The target was the major tail protein from the Terrabacteria group, possibly a single domain of it.

Target sequence: MATETKAKTIETKGKTITIASVIDVVGALATDSLSGEVYFMDTNKANGSTGQGTKNLKTVVEKGDRLVWTVIFLECEAYAAIDEIIIDKNYCEPEKKTYEGTDVSYWSGTVKKDVKFVPYTIKFKVGTRAESIPTASPLYLVGKDA

Starting minibinder sequence: GEREEILKLIDKMLDLSIKRIKKNAKSESELQFRFKRVVLQYIFVFARDNLNDDEDKAEFRSILQRKKEEIGMSDVVFDEILAILESI

Backbone model:
């Protein structure tokens, strides 16, 4: 009978999940809303994230995962950026960051504890508009077993 | 696996972006410029963190080649995009 020494180390460690926002800035300014002018995707579809390419993204996360929020905008002459991510800070504390060597910002935060179903809102700075525009409906972090 | 799903999503999201760009662009040159800007944003803020080996980059290049042909992008503009992709 062969005896096998336990050689496997603990392999599970936090992964990086990118959550991208694609924004039609002209449309958002014309309607003063984000109800039809933003779409989301994340890099965790393989582990069960749903709502890819819609305004209703649910990102599957585990404790220790690093989340990165980015913005892609469709206009040549207009700008959009994340102004605020509103989420229960017990689960994640997103902070604004800048890509090294650039003035391009992103937001990141670590999932601080296991998640069941956590809603959040993103407020976007859109063009020269004085006040940020929030997402029209919540986005979610969800647990692997949800 | 996981990176293949990311590339499939990028492929679909580029199609959605092209659809919007085609509706809004007033000329062929504007269409190419808007597409280039969108792709560079995908490369810069998304692909850098998620596509790490030469095979993933080659598959992304293949996706971009198909979109180039779809929208009639010039070789000069496309080569600029590829140079930036190779720089990451």
């Amino acid at each position: 009978m062969a005896t096998e020494t336990k050689a496997k180390t603990i392999e599970t460690k936090g992964k990086t999940i990118t959550i991208a926002s694609v924004i039609d800035v002209v449309g958002a300014l014309a309607t003063d809303s984000l109800s039809g002018e933003v779409y989301f995707m994340d890099t965790n579809k393989a582990n069960g994230s749903t709502g890819q390419g819609t305004k209703n993204l649910k990102t599957v996360v585990e404790k220790g995962d690093r989340l990165v929020w980015t913005v892609i905008f469709l206009e040549c002459e207009a700008y959009a950026a994340i102004d605020e991510i509103i989420i229960d800070k017990n689960y994640c504390e997103p902070e604004k960051k800048t890509y090294e060597g650039t003035d391009v910002s992103y937001w990141s935060g670590t999932v601080k504890k296991d998640v069941k179903f956590v809603p959040y809102t993103i407020k976007f700075k859109v063009g020269t508009r004085a006040e940020s525009i929030p997402t029209a409906s919540p986005l979610y972090l969800v647990g692997k077993d949800a | 696996g996981e990176r293949e799903e990311i590339l499939k999503l990028i492929d679909k999201m580029l199609d959605l972006s092209i659809k919007r760009i085609k509706k809004n662009a007033k000329s062929e040159s504007e269409l190419q410029f808007r597409f280039k800007r969108v792709v560079l944003q995908y490369i810069f803020v998304f692909a850098r963190d998620n596509l790490n080996d030469d095979e993933d980059k080659a598959e992304f290049r293949s996706i971009l080649q198909r979109k180039k042909e779809e929208i009639g992008m010039s070789d000069v503009v496309f080569d600029e995009i590829l140079a930036i992709l190779e720089s990451i």

All structures and binding effects here were computed rather than measured, and the predictions may be mistaken.

Trial 1 put serine in place of the binder's Leu9 and gave a large predicted gain. In the first helix, leucine had rested against the target's Met41 and Gln52, whereas serine kept only Met41. Nearby, the binder's Glu5 reached target Ala46, its Ile10 met target Met41, and its Lys12 hydrogen-bonded to the backbone of target Gln52. The smaller side chain probably let the helix settle closer. This variant became the template, the design on which further mutations were made.

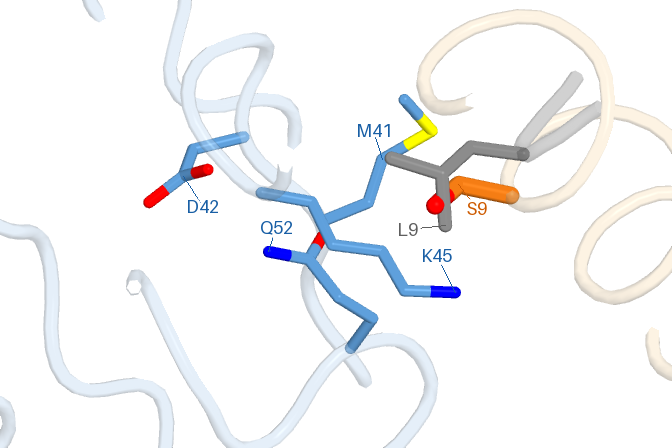
Serine (orange) in place of the binder's Leu9 (gray), with target Met41, Asp42, Lys45 and Gln52 in blue. Dashes in these pictures mark polar contacts in a single prediction; a bond that most other predictions lack is treated as absent in the text.

Trial 2, glutamine in place of Asp49, was predicted to be neutral. This binder loop position had made no lasting contact, and glutamine only grazed target Thr16, apparently too little to matter. The template was unchanged.

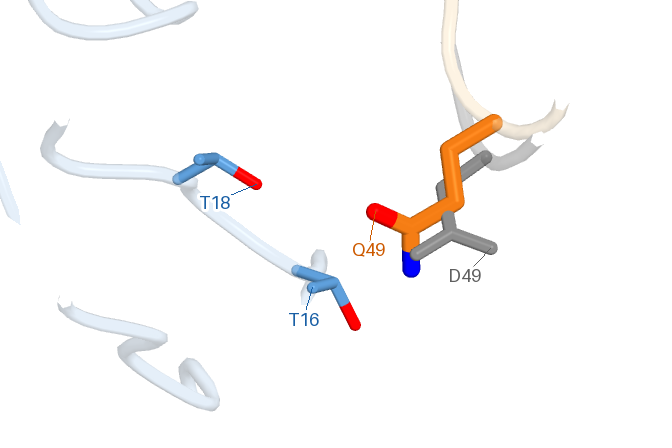
Glutamine in place of Asp49, with target Thr16 and Thr18.

In trial 3, methionine in place of Leu16 was neither favored nor disfavored by the calculation. Both side chains reached from the first helix to target Tyr39 and Gly53, suggesting that either medium-sized hydrophobic residue could cover this patch. Leucine stayed.

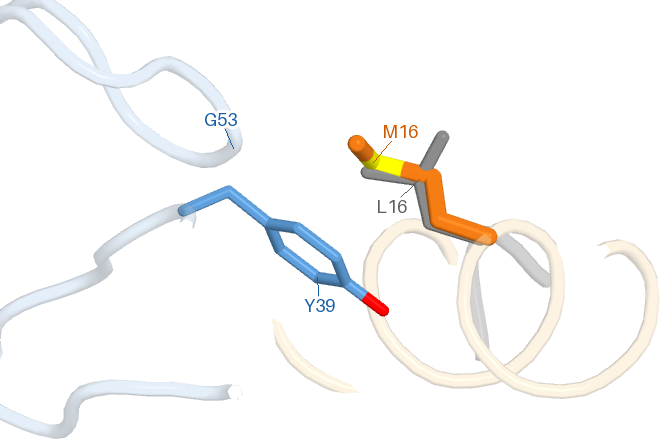
Methionine in place of Leu16, with target Tyr39 and Gly53.

Trial 4 combined arginine in place of Glu5, glutamine in place of Ile6, phenylalanine in place of Val38 and leucine in place of Tyr42, for a large predicted loss. No reliable binding arrangement emerged. In the template, Glu5 had formed a salt bridge with target Lys45, while the other three touched target Thr43, Leu74 and Ile72, respectively. Charge reversal and crowding were plausible causes, but could not be separated.

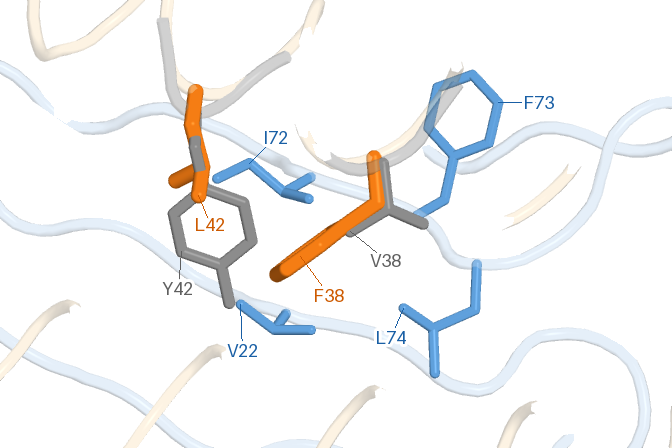
Phenylalanine in place of Val38 and leucine in place of Tyr42, overlaid on the template's pose, with target Val22, Ile72, Phe73 and Leu74.

Trial 5 introduced valine in place of Ser9, arginine in place of Phe33, alanine in place of Tyr42 and tyrosine in place of Phe46. The calculation strongly disfavored the set and could not place the binder with confidence. The original residues had covered largely nonpolar target surface at Ala20, Met41, Thr43, Ile72 and Cys76, so adding polar groups while removing a ring may have spoiled the fit.

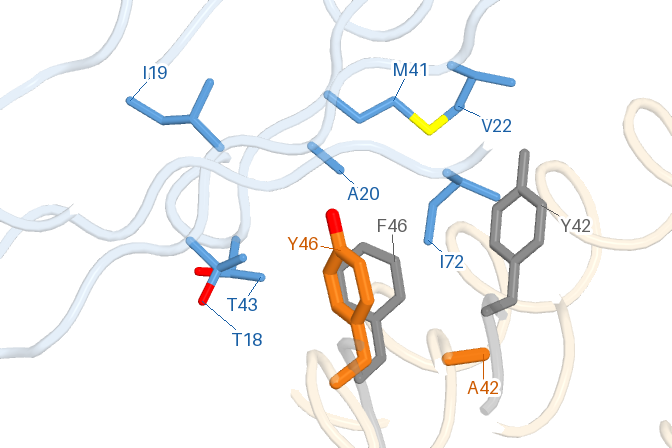
Tyrosine in place of Phe46 and alanine in place of Tyr42, with target residues including Ala20, Met41, Thr43 and Ile72.

Valine in place of Leu16, in trial 6, was predicted to be deleterious. Valine still touched target Tyr39 but no longer target Gly53, which the binder's Met13 picked up. Unlike leucine and methionine, it seemed too short to span both residues.

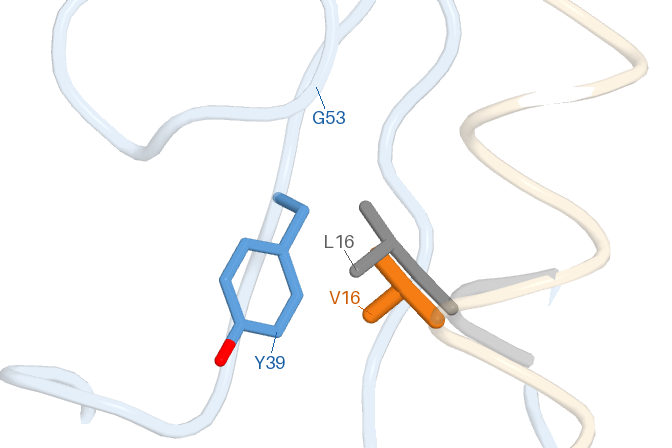
Valine in place of Leu16, with target Tyr39 and Gly53.

Trial 7 put threonine in place of Met13, serine in place of Arg34, tryptophan in place of Val38 and isoleucine in place of Phe44. The predicted loss was large, and the complex was too uncertain to show new contacts. The binder's Met13 had lain across target Val22, Tyr39, Phe40 and Met41, and its Val38 against target Leu74. Shortening the former or enlarging the latter could have been costly, though neither was isolated here.

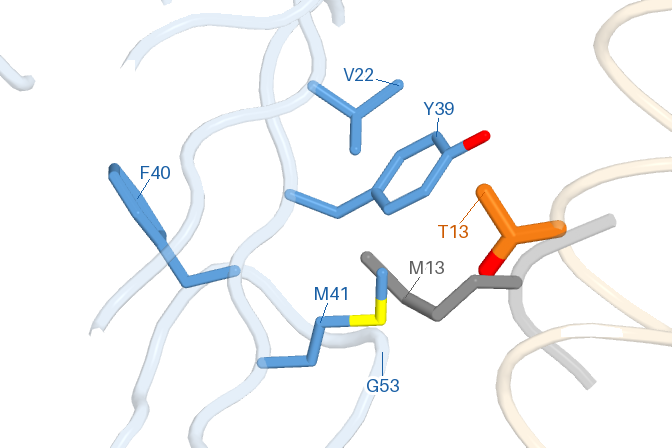
Threonine in place of Met13, with target Val22, Tyr39, Phe40, Met41 and Gly53.

Trial 8, alanine in place of Val38, was favored by the calculation. Valine in the second helix had leaned on target Leu74, whereas alanine only brushed that residue and target Ile72. In exchange, the binder's Ser17 and Ile21 met Leu74, and its Arg37 hydrogen-bonded to the backbone of target Cys76. Removing bulk apparently made room for the first helix to approach. The variant became the template.

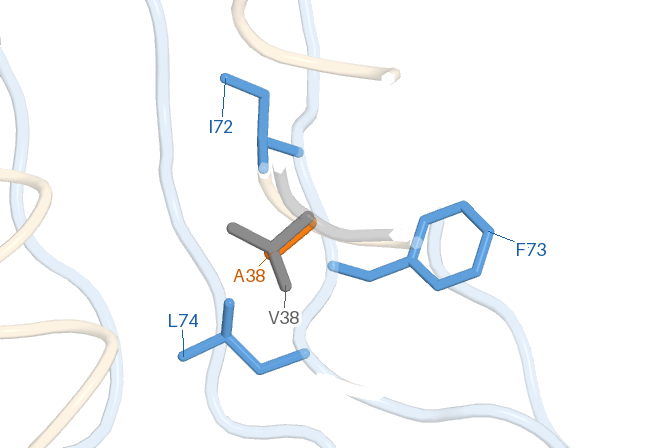
Alanine in place of Val38, with target Ile72, Phe73 and Leu74.

In trial 9, aspartate in place of Glu5 brought a large predicted loss. Glutamate had lain along target Lys45 and Ala46 and paired its charge with the lysine. Aspartate has the same charge but is one carbon shorter and less suited to helices. Either difference might have mattered, but without a dependable model of the complex, the size of the effect went unexplained.

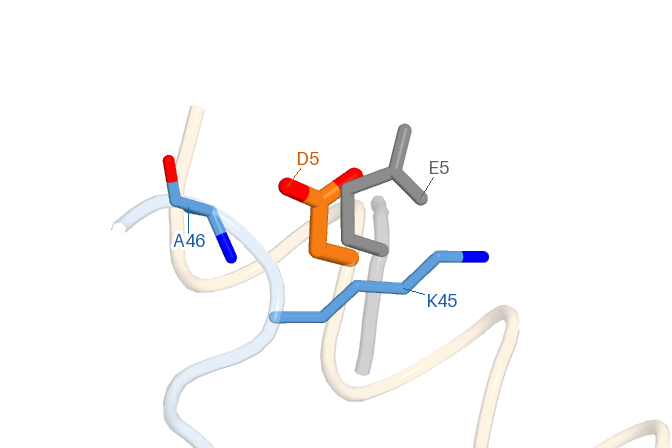
Aspartate in place of Glu5, with target Lys45 and Ala46.

Trial 10 placed histidine in the second helix in place of Val45, and the calculation disfavored it. Valine had touched target Thr70 and Ile72. Histidine kept Thr70, left Ile72, and hydrogen-bonded to target Tyr99 and the backbone of target Val71. Those bonds may not have repaid the cost of burying a polar ring and giving up a hydrophobic contact.

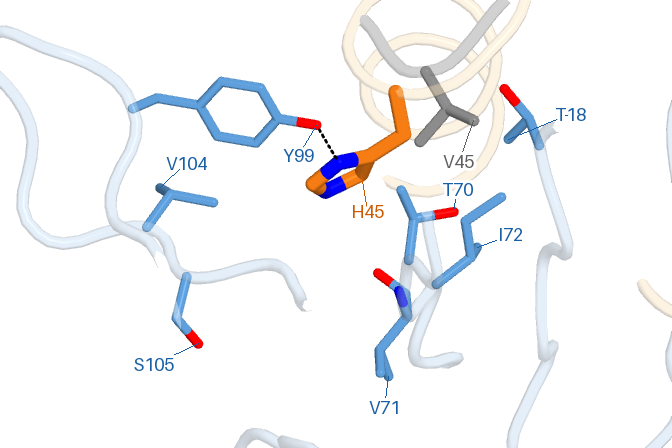
Histidine in place of Val45, with target residues including Thr70, Val71, Ile72 and Tyr99.

Trial 11 combined isoleucine in place of Leu16, valine in place of Arg20, glutamine in place of Asp49 and histidine in place of Asn50, and was predicted to be beneficial. Isoleucine still covered target Tyr39 and Gly53. Valine stayed against target Asp24 and Leu74 but lost arginine's salt bridge to Asp24, which the binder's Lys23 now supplied. In the binder's loop, Gln49 met target Thr16, while His50 sat against target Thr18 and Thr43 and hydrogen-bonded to Thr18, where asparagine had made only faint contact. A better seated loop may have helped, but no single mutation could be credited. All four entered the template.

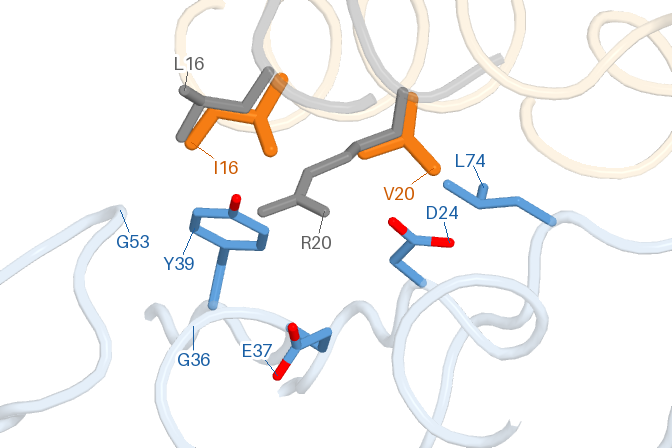
Valine in place of Arg20 and isoleucine in place of Leu16, with target residues including Asp24, Tyr39, Gly53 and Leu74.

Arginine in place of Phe44, in trial 12, produced no clear predicted change. Both lay against target Tyr99, and arginine's long chain and flat charged tip could plausibly stand in for a ring there. The template kept phenylalanine.

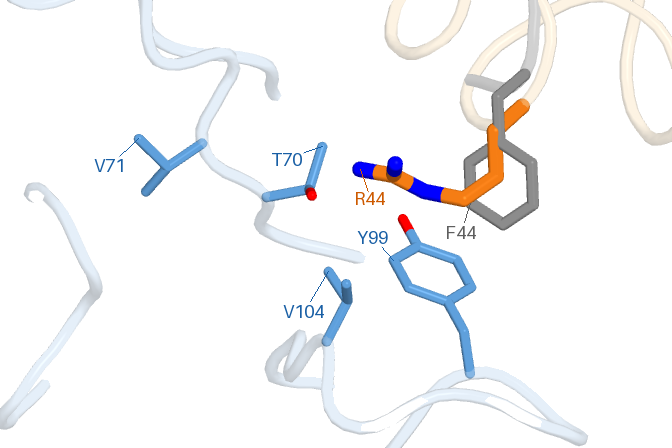
Arginine in place of Phe44, with target Thr70, Val71, Tyr99 and Val104.

Trial 13, phenylalanine in place of Ala38, was predicted to be strongly deleterious. Alanine had sat just within reach of target Ile72 and Leu74, and with the ring added the binder found no convincing placement. Since alanine had also outperformed valine, the likely explanation was a shortage of space, which may have contributed in trials 4 and 7 too.

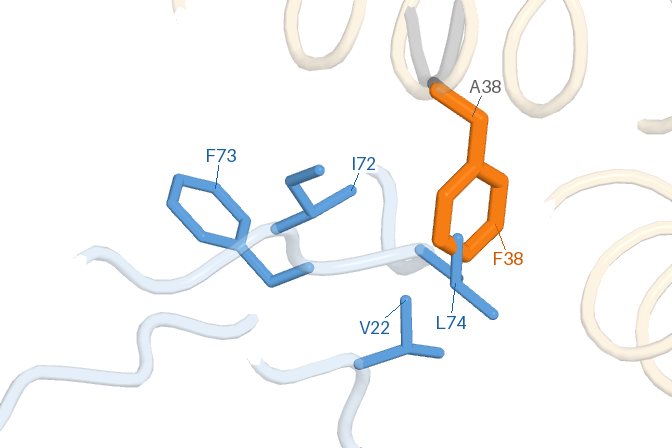
Phenylalanine in place of Ala38, overlaid on the template's pose, with target Val22, Ile72, Phe73 and Leu74.

Trial 14 brought together valine in place of Ile6, alanine in place of Met13, lysine in place of Asn24 and histidine in place of Arg34, at a large predicted loss. The binding geometry was unresolved. Besides the broad hydrophobic contact of Met13, the mutations put at risk a hydrogen bond from Asn24 to target Asp24 and a salt bridge from Arg34 to target Glu75. Their separate effects were unknown.

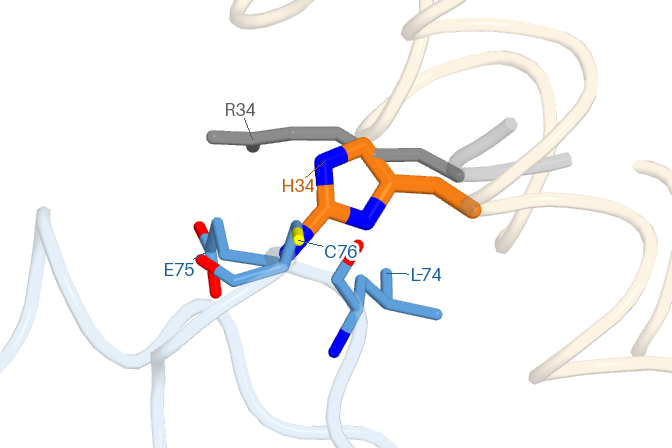
Histidine in place of Arg34, with target Leu74, Glu75 and Cys76.

In trial 15, tyrosine in place of Ile16 was disfavored by the calculation. The ring still met target Tyr39 and Gly53, but the binder's Arg34 traded its salt bridge with target Glu75 for a hydrogen bond to the backbone of target Leu74, and its Gln49 left target Thr16. The bulkier residue may have shifted the binder enough to disturb distant contacts.

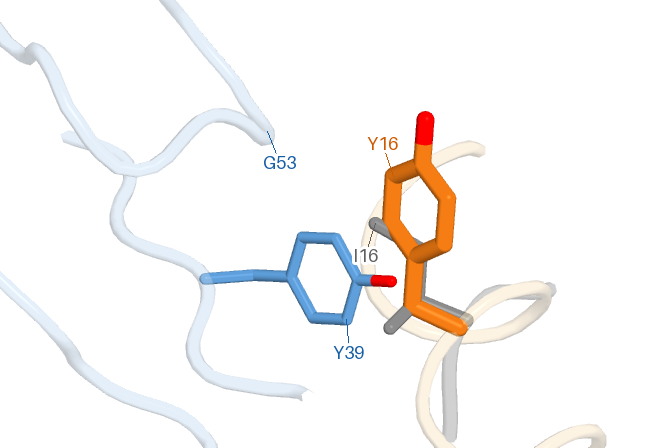
Tyrosine in place of Ile16, with target Tyr39 and Gly53.

Trial 16 used alanine in place of Met13, lysine in place of Asn24, asparagine in place of Arg34 and isoleucine in place of Phe44. It was predicted to be strongly deleterious and yielded no trustworthy complex. Alanine could hardly fill the space methionine had occupied among target Val22, Tyr39, Phe40 and Met41, so a cavity was one possible cause.

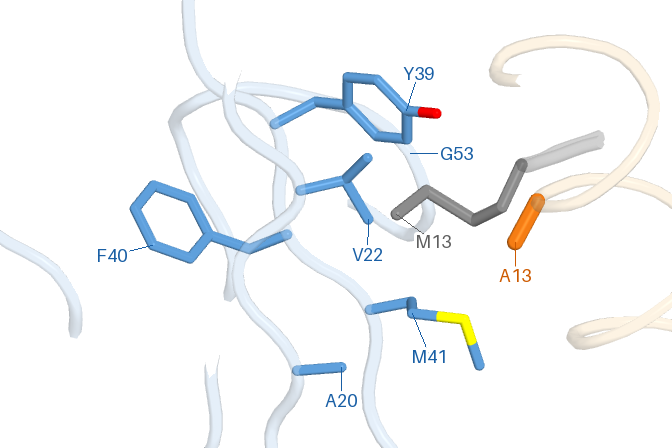
Alanine in place of Met13, with target residues including Val22, Tyr39, Phe40 and Met41.

Trial 17 put asparagine in place of Glu2, alanine in place of Met13, lysine in place of Asn24 and glutamate in place of Phe44. The calculation heavily disfavored it, again leaving the binder's position uncertain. Glu2 had formed a salt bridge with target Lys15, which neutral asparagine could not replace. The mutations at binder positions 13 and 24, shared with trials 14 and 16, were natural suspects, but neither was tested alone.

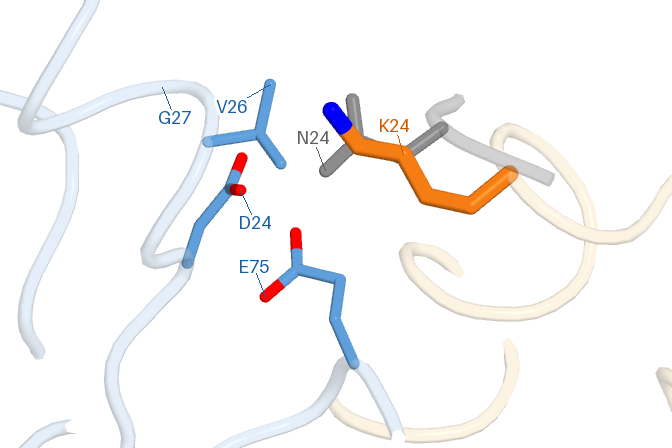
Lysine in place of Asn24, with target Asp24, Val26, Gly27 and Glu75.

Alanine in place of Tyr42, on its own in trial 18, gave a large predicted loss. Tyrosine had rested on target Ile72, while alanine made no stable contact. The binder's Met13 shifted from target Val22 to Ile72, and its Ser9 and Ile10 both lost target Met41. The ring therefore seemed to support the placement of the first helix as well as touching the target.

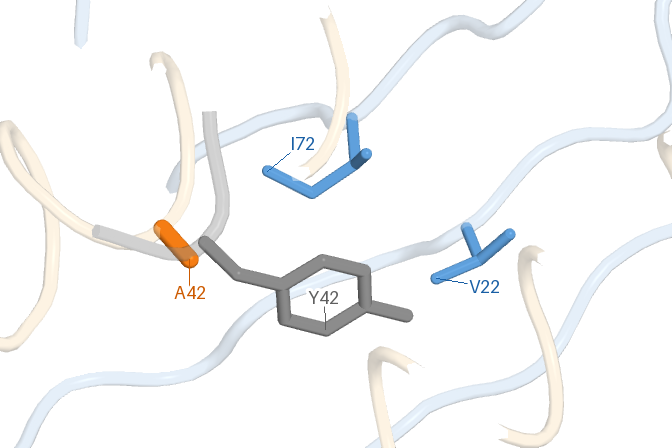
Alanine in place of Tyr42, with target Val22 and Ile72.

Trial 19, serine in place of Arg34, was predicted to be neutral. The salt bridge to target Glu75 disappeared, but serine still touched that residue and hydrogen-bonded to the backbone of target Cys76. The binder's Glu30 also reached Cys76, and its Arg37 met target Phe73 and the backbone of target Ala78. These contacts probably offset the lost charge pair. The mutation was not carried forward.

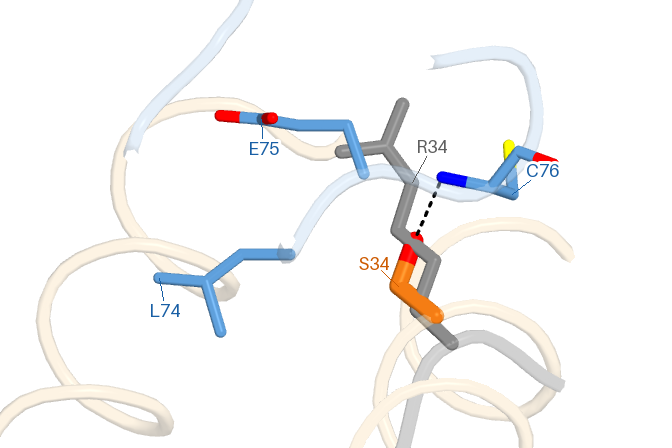
Serine in place of Arg34, with target Leu74, Glu75 and Cys76.

The best design overall was the template from trial 11, carrying Ser9, Ile16, Val20, Ala38, Gln49 and His50. It showed a large predicted gain over the starting binder and a confidently modelled interface.

Final sequence: GEREEILKSIDKMLDISIKVIKKNAKSESELQFRFKRAVLQYIFVFARQHLNDDEDKAEFRSILQRKKEEIGMSDVVFDEILAILESI

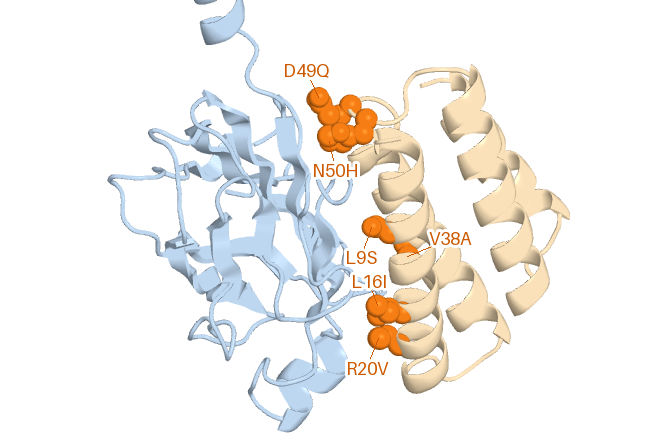
The final complex, with the target in pale blue, the binder in pale orange and side chains that differ from the start as orange spheres.

The predictions favored a binder with two helices lying close against the target's hydrophobic surface around Val22, Tyr39, Met41, Ile72 and Leu74. The binder's Met13, Tyr42 and Phe46 formed the center of this interface, with direct evidence for the large ring at position 42 and only combined mutations for the other two. Small residues were preferred at binder positions 9 and 38, namely serine and alanine, apparently because they let neighbors reach the target. Position 16 suited a medium-sized hydrophobic side chain, and position 45 favored valine over histidine.

Around the edge, the favored design paired binder Glu2, Glu5 and Lys23 with target Lys15, Lys45 and Asp24, respectively, and hydrogen-bonded binder Asn24 and His50 to target Asp24 and Thr18. Binder positions 34 and 44 tolerated serine and arginine, respectively. The calculations argued against bulk at binder position 38, valine or tyrosine at 16, shortening Glu5 and removing the ring of Tyr42, and, less directly, against shortening Met13.